The target is a nuclear transport factor 2 family protein from Actinomycetes.

Target sequence: MPSSASKPSPGLTADDRAEISDLIAGYGVFQDRREFYRLAEVFTDDVVFEYPVGALNGLREFRAFLDKALFLDKGSDGWTAAQHMMHTTLVEEDGDEASGFIHVTAHHAVGSLPARPEQVYTITGTYRDQYVRTGAGWRISHRLFTPITIVGDRAALGMAY

Starting nanobody, numbered sequentially rather than by an antibody scheme: QVQLQESGGGLVQAGGSLRLSCAVSGSVSRILGNDWYRQAPGKQRELVASLFFGVFANYADSVKGRFTITRDNAKNTVYLQMNSLKPEDTAVYYCHALIVTTGGSATVGDYWGQGTQVTVSS

The predicted pose of the binder on its target:
Amino acid sequence: MPSSASKPSPGLTADDRAEISDLIAGYGVFQDRREFYRLAEVFTDDVVFEYPVGALNGLREFRAFLDKALFLDKGSDGWTAAQHMMHTTLVEEDGDEASGFIHVTAHHAVGSLPARPEQVYTITGTYRDQYVRTGAGWRISHRLFTPITIVGDRAALGMAY
Amino acid sequence: QVQLQESGGGLVQAGGSLRLSCAVSGSVSRILGNDWYRQAPGKQRELVASLFFGVFANYADSVKGRFTITRDNAKNTVYLQMNSLKPEDTAVYYCHALIVTTGGSATVGDYWGQGTQVTVSS
Repeated sequence: MPSSASKPSPGLTADDRAEISDLIAGYGVFQDRREFYRLAEVFTDDVVFEYPVGALNGLREFRAFLDKALFLDKGSDGWTAAQHMMHTTLVEEDGDEASGFIHVTAHHAVGSLPARPEQVYTITGTYRDQYVRTGAGWRISHRLFTPITIVGDRAALGMAY
Repeated sequence: QVQLQESGGGLVQAGGSLRLSCAVSGSVSRILGNDWYRQAPGKQRELVASLFFGVFANYADSVKGRFTITRDNAKNTVYLQMNSLKPEDTAVYYCHALIVTTGGSATVGDYWGQGTQVTVSS
């Protein structure tokens, strides 16, 4: 009987789950508020972001990709408002780490608010995350984005790559 | 160090077809996105087709149903199949790619080809 042969991690505490919930929310809120420097509070420096046809290796690559994907490299006018809404989430133990599944909607509007349908571009999809403990707390170390729908016309909004 | 080379342009009669190719070479680690633009004389450059996340194609209204963007990841090449061509499709066509380069500290950049002329006669 290996009752005390090892001393496993206690699993995810309520505080652990609250901290991971804050990472998930922070990802969206920090982007929507253009507080991009705070993404270091969410991700490990060597995070891997996977997409259907490739990967971004490390936070620096992700930040450079965000500048283009959020239209920030087109001067000061990118989108007027964005909403990264993190919906249904499931967070589970994975040894000393954790994994997550999130439904996500990323809504973007350009021009005047409240926006009309032709001013908006929306992606829905899922994240599959890995979370790790670091000296500074929990961080996302891996994220797989699987897009499901796109609504709106990026080209008509001047929001192509 | 990264180079985009368009090919496949030329003169074609109305109703005909062309396939444009854009080959990406050089210090390329990954291609994150691909677009085709065109510019007719005296007009602003306009987006024709975009391949978002490698899977979601988006098209200008003027070419929907006639043009198709595809990508061959193994060849680092993106294509624009243009069918049922019209005189108003006459333009210089440019490929654009969002690329992660190998080496260095700069990781993601925009790259443009030199353009290829498409001329559609009536």

Every structure and binding outcome here is computed, not measured.

## Mutant 1: positions 55 and 96

Problem: The starting nanobody is our first template. Its Val55 touches target Pro52, and its His96 touches target Tyr161. Are Val55→Leu and His96→Met together enhancing, neutral or detrimental?

Solution: Neutral, by prediction, so the template stays. Leu55 still meets target Pro52, while Met96 finds no lasting partner, suggesting that the histidine contact is dispensable here.

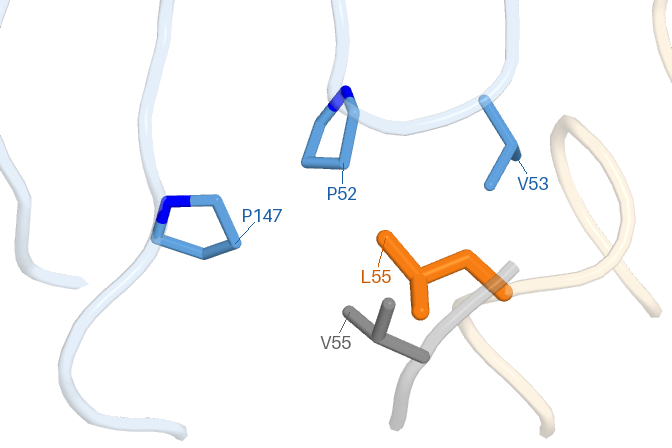
Val55→Leu beside target Pro52, with the old side chain gray, the new one orange and target residues blue. In every panel, a dashed line is a polar contact in that particular model; some don't hold up in repeat predictions, and the text doesn't count them.

## Mutant 2: position 53

Problem: Binder Phe53, in CDR2, rests against target Tyr51 and Phe65. Does Phe53→Gly strengthen binding?

Solution: No, predicted binding gets weaker, and the change is dropped. The binder cannot be placed reliably. Removing the whole side chain probably costs packing and loosens the loop.

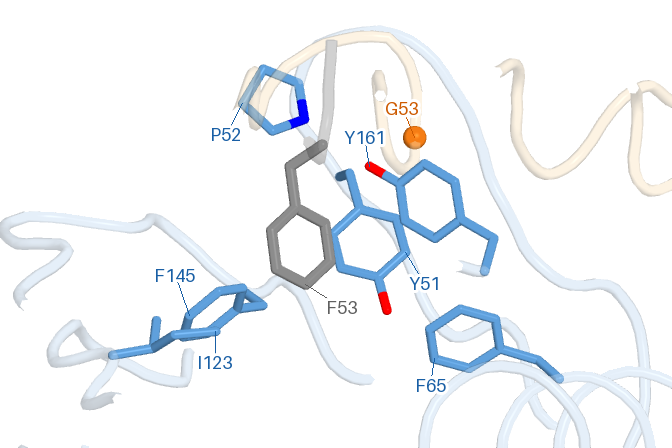
Phe53→Gly near target Tyr51, Phe65 and Phe145.

## Mutant 3: position 32

Problem: Binder Leu32, in CDR1, touches target Leu56 and Phe65. How would Leu32→Trp change engagement?

Solution: It strengthens predicted engagement, and this mutant becomes the template. Trp32 keeps both partners and adds target Tyr51, Val53, Gly54 and Ala55. The broad ring likely covers hydrophobic surface that leucine leaves open in this design.

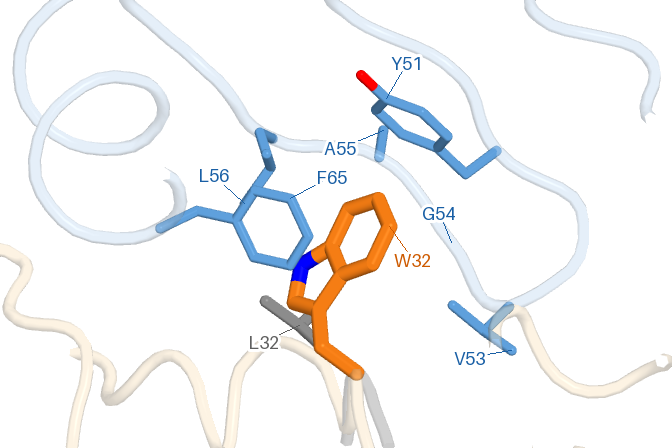
Leu32→Trp among target Tyr51, Val53, Leu56 and Phe65.

## Mutant 4: positions 35, 53, 54 and 98

Problem: Binder Phe53 now meets target Tyr51, Ile123 and Phe145, and binder Leu98 meets target Phe65, Lys68 and Tyr161. The binder's Asp35 only grazes target Ala160 and Tyr161, as its Gly54 does target Val53. Do Asp35→Tyr, Phe53→Asp, Gly54→Arg and Leu98→Lys leave binding intact?

Solution: No, they severely impair predicted binding and are discarded. No trustworthy pose emerges. Putting charges against hydrophobic patches is a plausible cause, though no single change can be blamed.

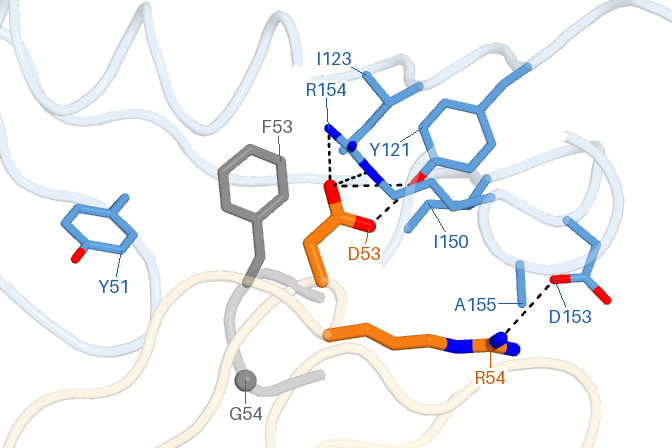
Phe53→Asp and Gly54→Arg, with target Tyr51, Ile123, Asp153 and Arg154.

## Mutant 5: positions 30 and 53

Problem: Binder Arg30 lies on target Gly54 and Ala55, hydrogen-bonds to the latter's backbone and forms a salt bridge with target Glu61. Binder Phe53 occupies its hydrophobic patch. What impact do Arg30→Lys and Phe53→Gly have?

Solution: Predicted binding strength decreases, so the template stays. The pose is too uncertain to show whether lysine keeps the salt bridge, and the glycine alone could explain the loss.

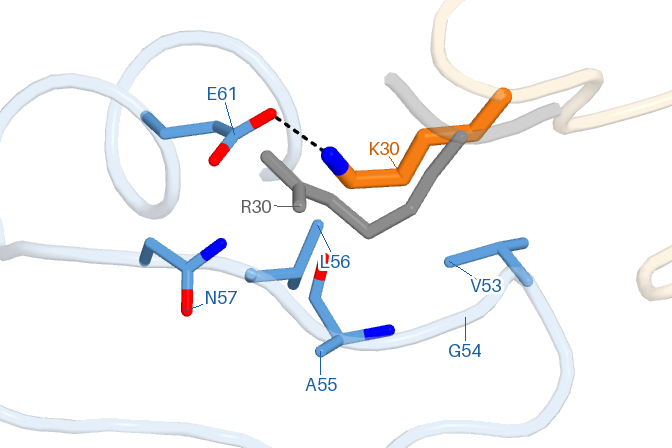
Arg30→Lys near target Gly54, Ala55 and Glu61.

## Mutant 6: position 53 with Trp32 present

Problem: The template's Phe53 contacts target Tyr51, Ile123 and Phe145. Would a mutant with only Phe53→Gly outcompete it?

Solution: No, it is predicted to lose by a wide margin and is set aside. Again there is no reliable pose. Binder Trp32 apparently cannot make up for the missing side chain.

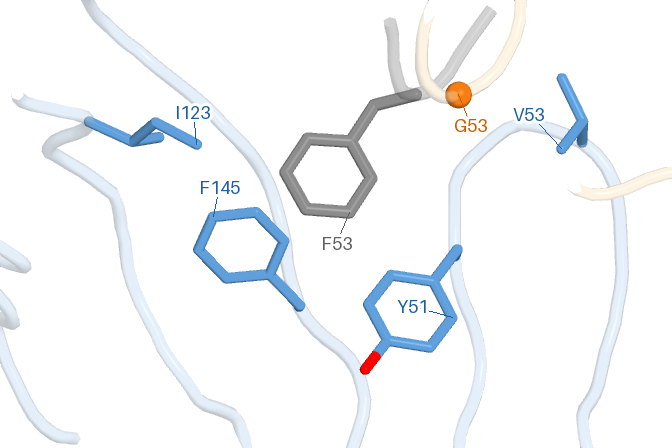
Phe53→Gly beside target Tyr51, Ile123 and Phe145.

## Mutant 7: positions 30 and 109

Problem: Binder Arg30 bonds with target Ala55 and Glu61, while Gly109 in CDR3 just brushes target Lys68. How would you classify Arg30→Phe with Gly109→Asp?

Solution: As enhancing predicted affinity, and both changes enter the template. Phe30 lies along the target from Val53 to Leu56, and binder Asp109 forms a salt bridge with target Lys68. Either the packing or the new charge pair could outweigh arginine's lost bonds.

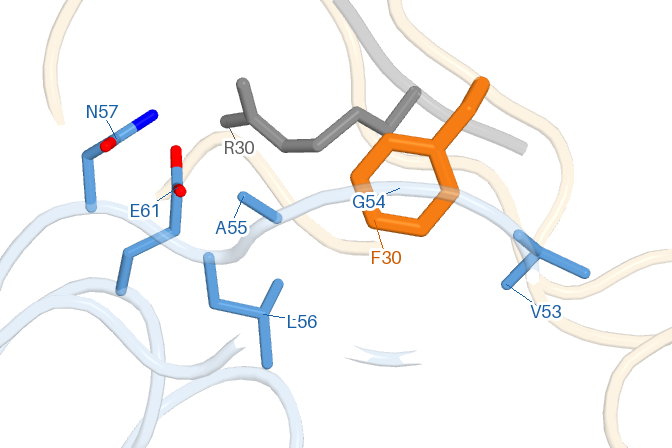
Arg30→Phe alongside target Val53, Gly54, Ala55 and Leu56.

## Mutant 8: positions 53 and 56

Problem: Binder Phe53 touches target Tyr51, Pro52, Ile123, Phe145 and Pro147. Binder Phe56 covers the target strand from Pro147 to Ile150. Do Phe53→Asn and Phe56→Leu strengthen binding?

Solution: No, modelled binding stays about the same, and the template is kept. Leu56 holds the same strand, and Asn53 touches target Pro52 and Val53. Binder Phe52 picks up target Phe145 and Pro147, perhaps compensating for its neighbour's lost ring.

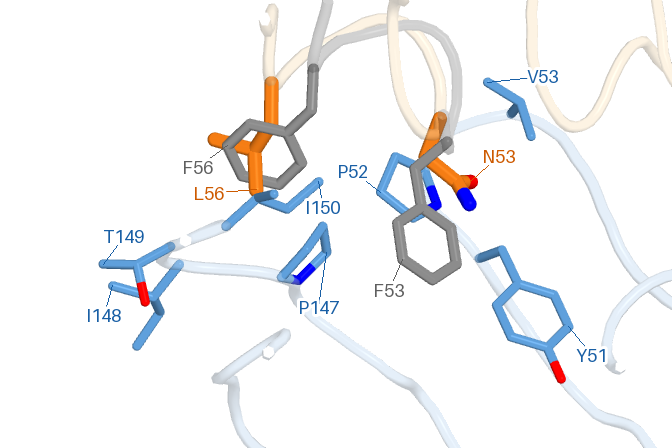
Phe56→Leu and Phe53→Asn near target Pro52, Val53, Pro147 and Ile150.

## Mutant 9: positions 30, 54 and 96

Problem: Binder Phe30 spans target Val53 to Leu56, binder Gly54 skims target Val53, and binder His96 meets target Tyr161. How would Phe30→Asn, Gly54→Trp and His96→Leu change engagement?

Solution: They greatly weaken predicted engagement and are dropped. Asn30 hydrogen-bonds to target Glu61 and the Ala55 backbone, Trp54 leans on target Val53 and Gly54, and binder Leu96 has no stable contact. The binder shifts, possibly through lost packing at position 30 or added bulk at 54.

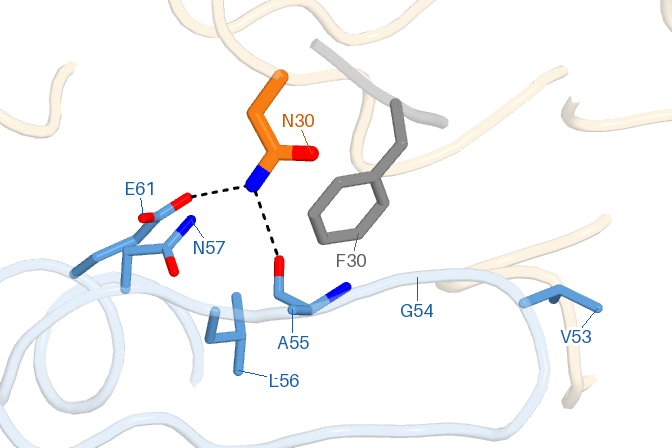
Phe30→Asn near target Ala55 and Glu61.

## Mutant 10: positions 50 and 53

Problem: Binder Ser50 hardly reaches target Arg154, and binder Phe53 sits in the patch around target Tyr51 and Phe145. Do Ser50→Glu and Phe53→Trp leave binding intact?

Solution: Yes, predicted binding is essentially untouched, and the template stays. Glu50 forms a salt bridge with target Arg154, while Trp53 keeps phenylalanine's partners and adds target Ile150. The contacts don't explain why no gain follows.

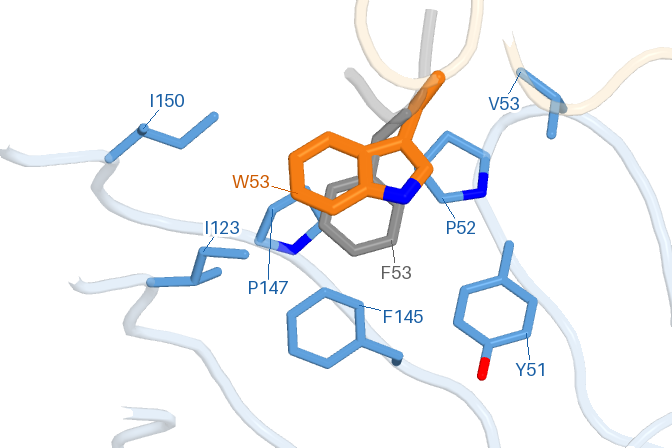
Phe53→Trp among target Tyr51, Phe145 and Ile150.

## Mutant 11: positions 30, 52 and 58

Problem: Binder Phe30 covers target Val53 to Leu56, and binder Phe52 touches target Ile123 and Ile150. Binder Asn58 hydrogen-bonds to the backbone of target Gly152. What impact do Phe30→Leu, Phe52→Leu and Asn58→Tyr have?

Solution: Computed binding strength increases, giving a new template. Leu30 reaches target Tyr51 and Phe65, Leu52 switches to target Arg154 and Tyr161, and Tyr58 lies against target Asp153 and Ala155. A closer fit in either region may be responsible.

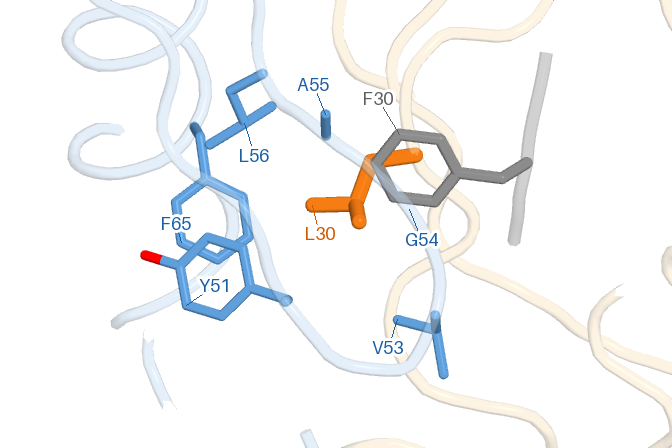
Phe30→Leu among target Tyr51, Val53, Leu56 and Phe65.

## Mutant 12: positions 32, 33, 34 and 105

Problem: Binder Trp32 contacts target Tyr51 and Phe65, and binder Gly33 grazes target Tyr161. The binder's Asn34 and Ser105 have no lasting target partners. Would a mutant with Trp32→Leu, Gly33→Met, Asn34→Ser and Ser105→Arg outcompete the template?

Solution: Yes, it is predicted to, and it becomes the template. Leu32 keeps target Phe65, Met33 settles against target Tyr161, and binder Tyr37 gains a hydrogen bond to that residue's backbone. Ser34 stays unengaged, and Arg105 sits near the like-charged target Arg60. The hold on Tyr161 may be the benefit, and binder Leu30 may make tryptophan less necessary, but neither idea is tested alone.

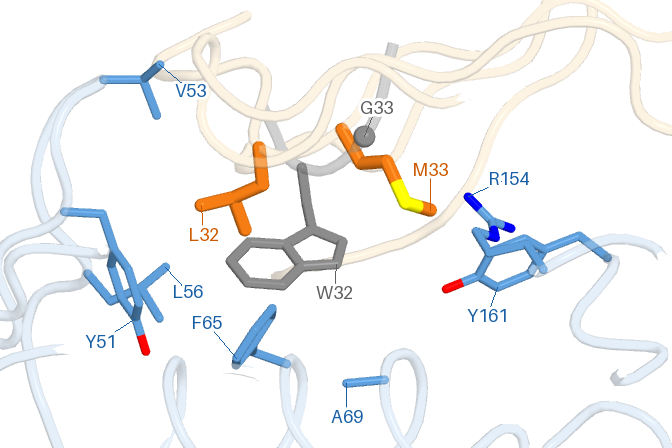
Trp32→Leu and Gly33→Met, with target Tyr51, Phe65 and Tyr161.

## Mutant 13: position 108

Problem: Binder Val108, in CDR3, rests on the target helix at Glu61, Ala64 and Phe65. Is Val108→Ala enhancing, neutral or detrimental?

Solution: Neutral for predicted affinity, so valine stays. Ala108 touches target Ala64 and Lys68, while binder Ser29 gains hydrogen bonds to target Ala55 and Glu61, which may offset the smaller side chain.

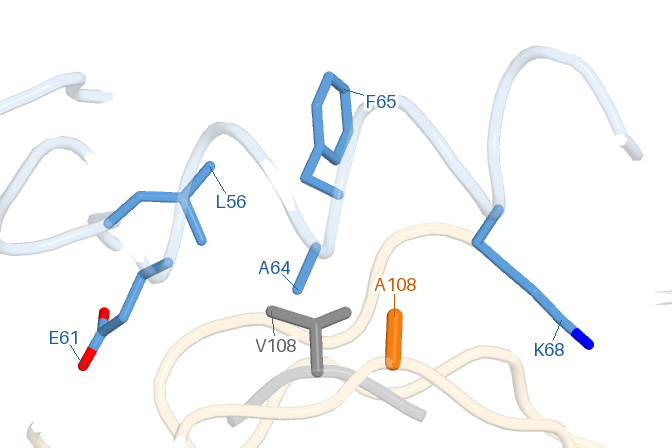
Val108→Ala beside target Glu61, Ala64, Phe65 and Lys68.

## Mutant 14: positions 30, 32 and 53

Problem: Binder Leu30 covers target Val53 to Ala55, and binder Leu32 meets target Phe65. Binder Phe53 touches target Tyr51, Pro52, Phe65 and Phe145. Do Leu30→Ala, Leu32→Phe and Phe53→Pro strengthen binding?

Solution: No, predicted binding gets much weaker, and the template stands. Phe32 makes broad contact, including target Tyr51, Leu56 and Phe65, but binder Ala30 and Pro53 scarcely reach the target. Their lost packing probably outweighs that gain, and proline may distort CDR2.

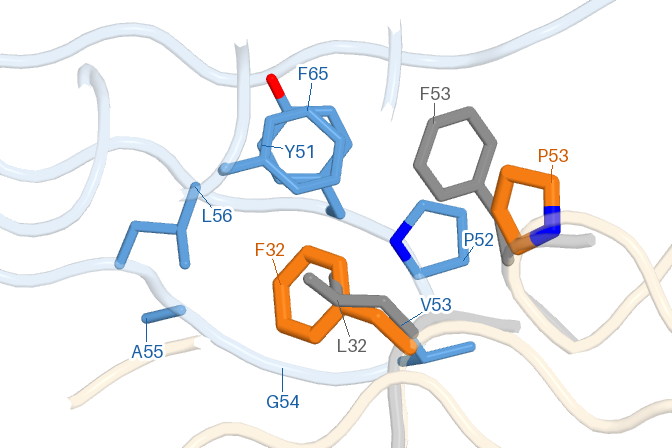
Leu32→Phe and Phe53→Pro near target Tyr51, Pro52, Leu56 and Phe65.

## Mutant 15: positions 33, 54, 58 and 109

Problem: Binder Met33 meets target Tyr161, and binder Gly54 brushes target Val53. Binder Tyr58 packs and hydrogen-bonds along target Asp153 to Ala155, while binder Asp109 pairs with target Lys68. How would Met33→Ile, Gly54→Arg, Tyr58→Asn and Asp109→Gly change engagement?

Solution: They sharply weaken modelled engagement and are not kept. Ile33 retains target Tyr161, and Arg54 touches target Val53 and bonds to the Pro52 backbone. Binder Asn58 and Gly109 make only glancing contact, so losing the tyrosine's hold and the salt bridge is a likely cause.

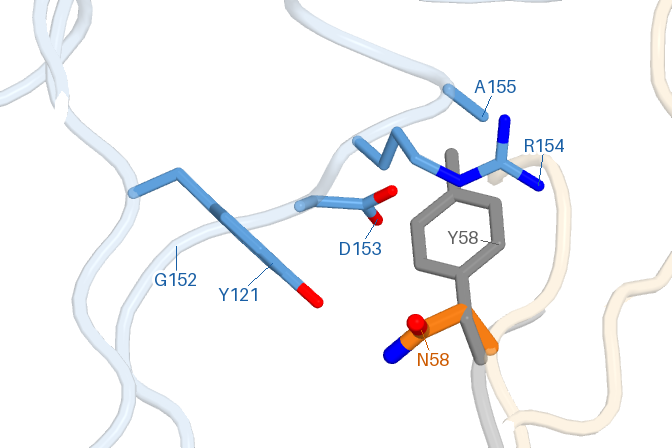
Tyr58→Asn beside target Asp153, Arg154 and Ala155.

## What this target wants

Mutant 12 is the best design overall, with far better predicted binding than the start. It carries Arg30→Leu, Gly33→Met, Asn34→Ser, Phe52→Leu, Asn58→Tyr, Ser105→Arg and Gly109→Asp.

Final sequence: QVQLQESGGGLVQAGGSLRLSCAVSGSVSLILMSDWYRQAPGKQRELVASLLFGVFAYYADSVKGRFTITRDNAKNTVYLQMNSLKPEDTAVYYCHALIVTTGGRATVDDYWGQGTQVTVSS

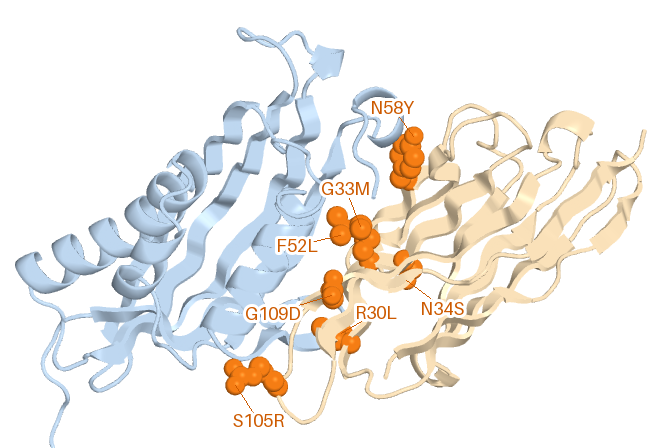
The final complex, with the target pale blue, the binder pale orange and side chains that differ from the start as orange spheres.

The predictions favor a hydrophobic core, with binder positions 30, 32 and 53 covering the target's Tyr51 to Leu56 stretch, Phe65 and Phe145. Leucine serves at 30 and 32, although tryptophan helps at 32 in the starting design. Phenylalanine or tryptophan suits 53, and asparagine is tolerated there alongside Leu56. Hydrophobic binder residues at 56 and 98 extend the core to the target's Pro147 to Ile150 strand and its helix, while 108 can be as small as alanine.

Around that core, the favored designs place binder Met33 on target Tyr161, binder Tyr58 along target Asp153 to Ala155, and binder Asp109 beside target Lys68, though each arrives with other changes.

The clearest thing to avoid is glycine at binder position 53. Aspartate or proline there, bulky residues at 54, small residues at 30 and lysine at 98 are also suspect, but appear only in combinations. An extra salt bridge or hydrogen bond does not guarantee better predicted binding.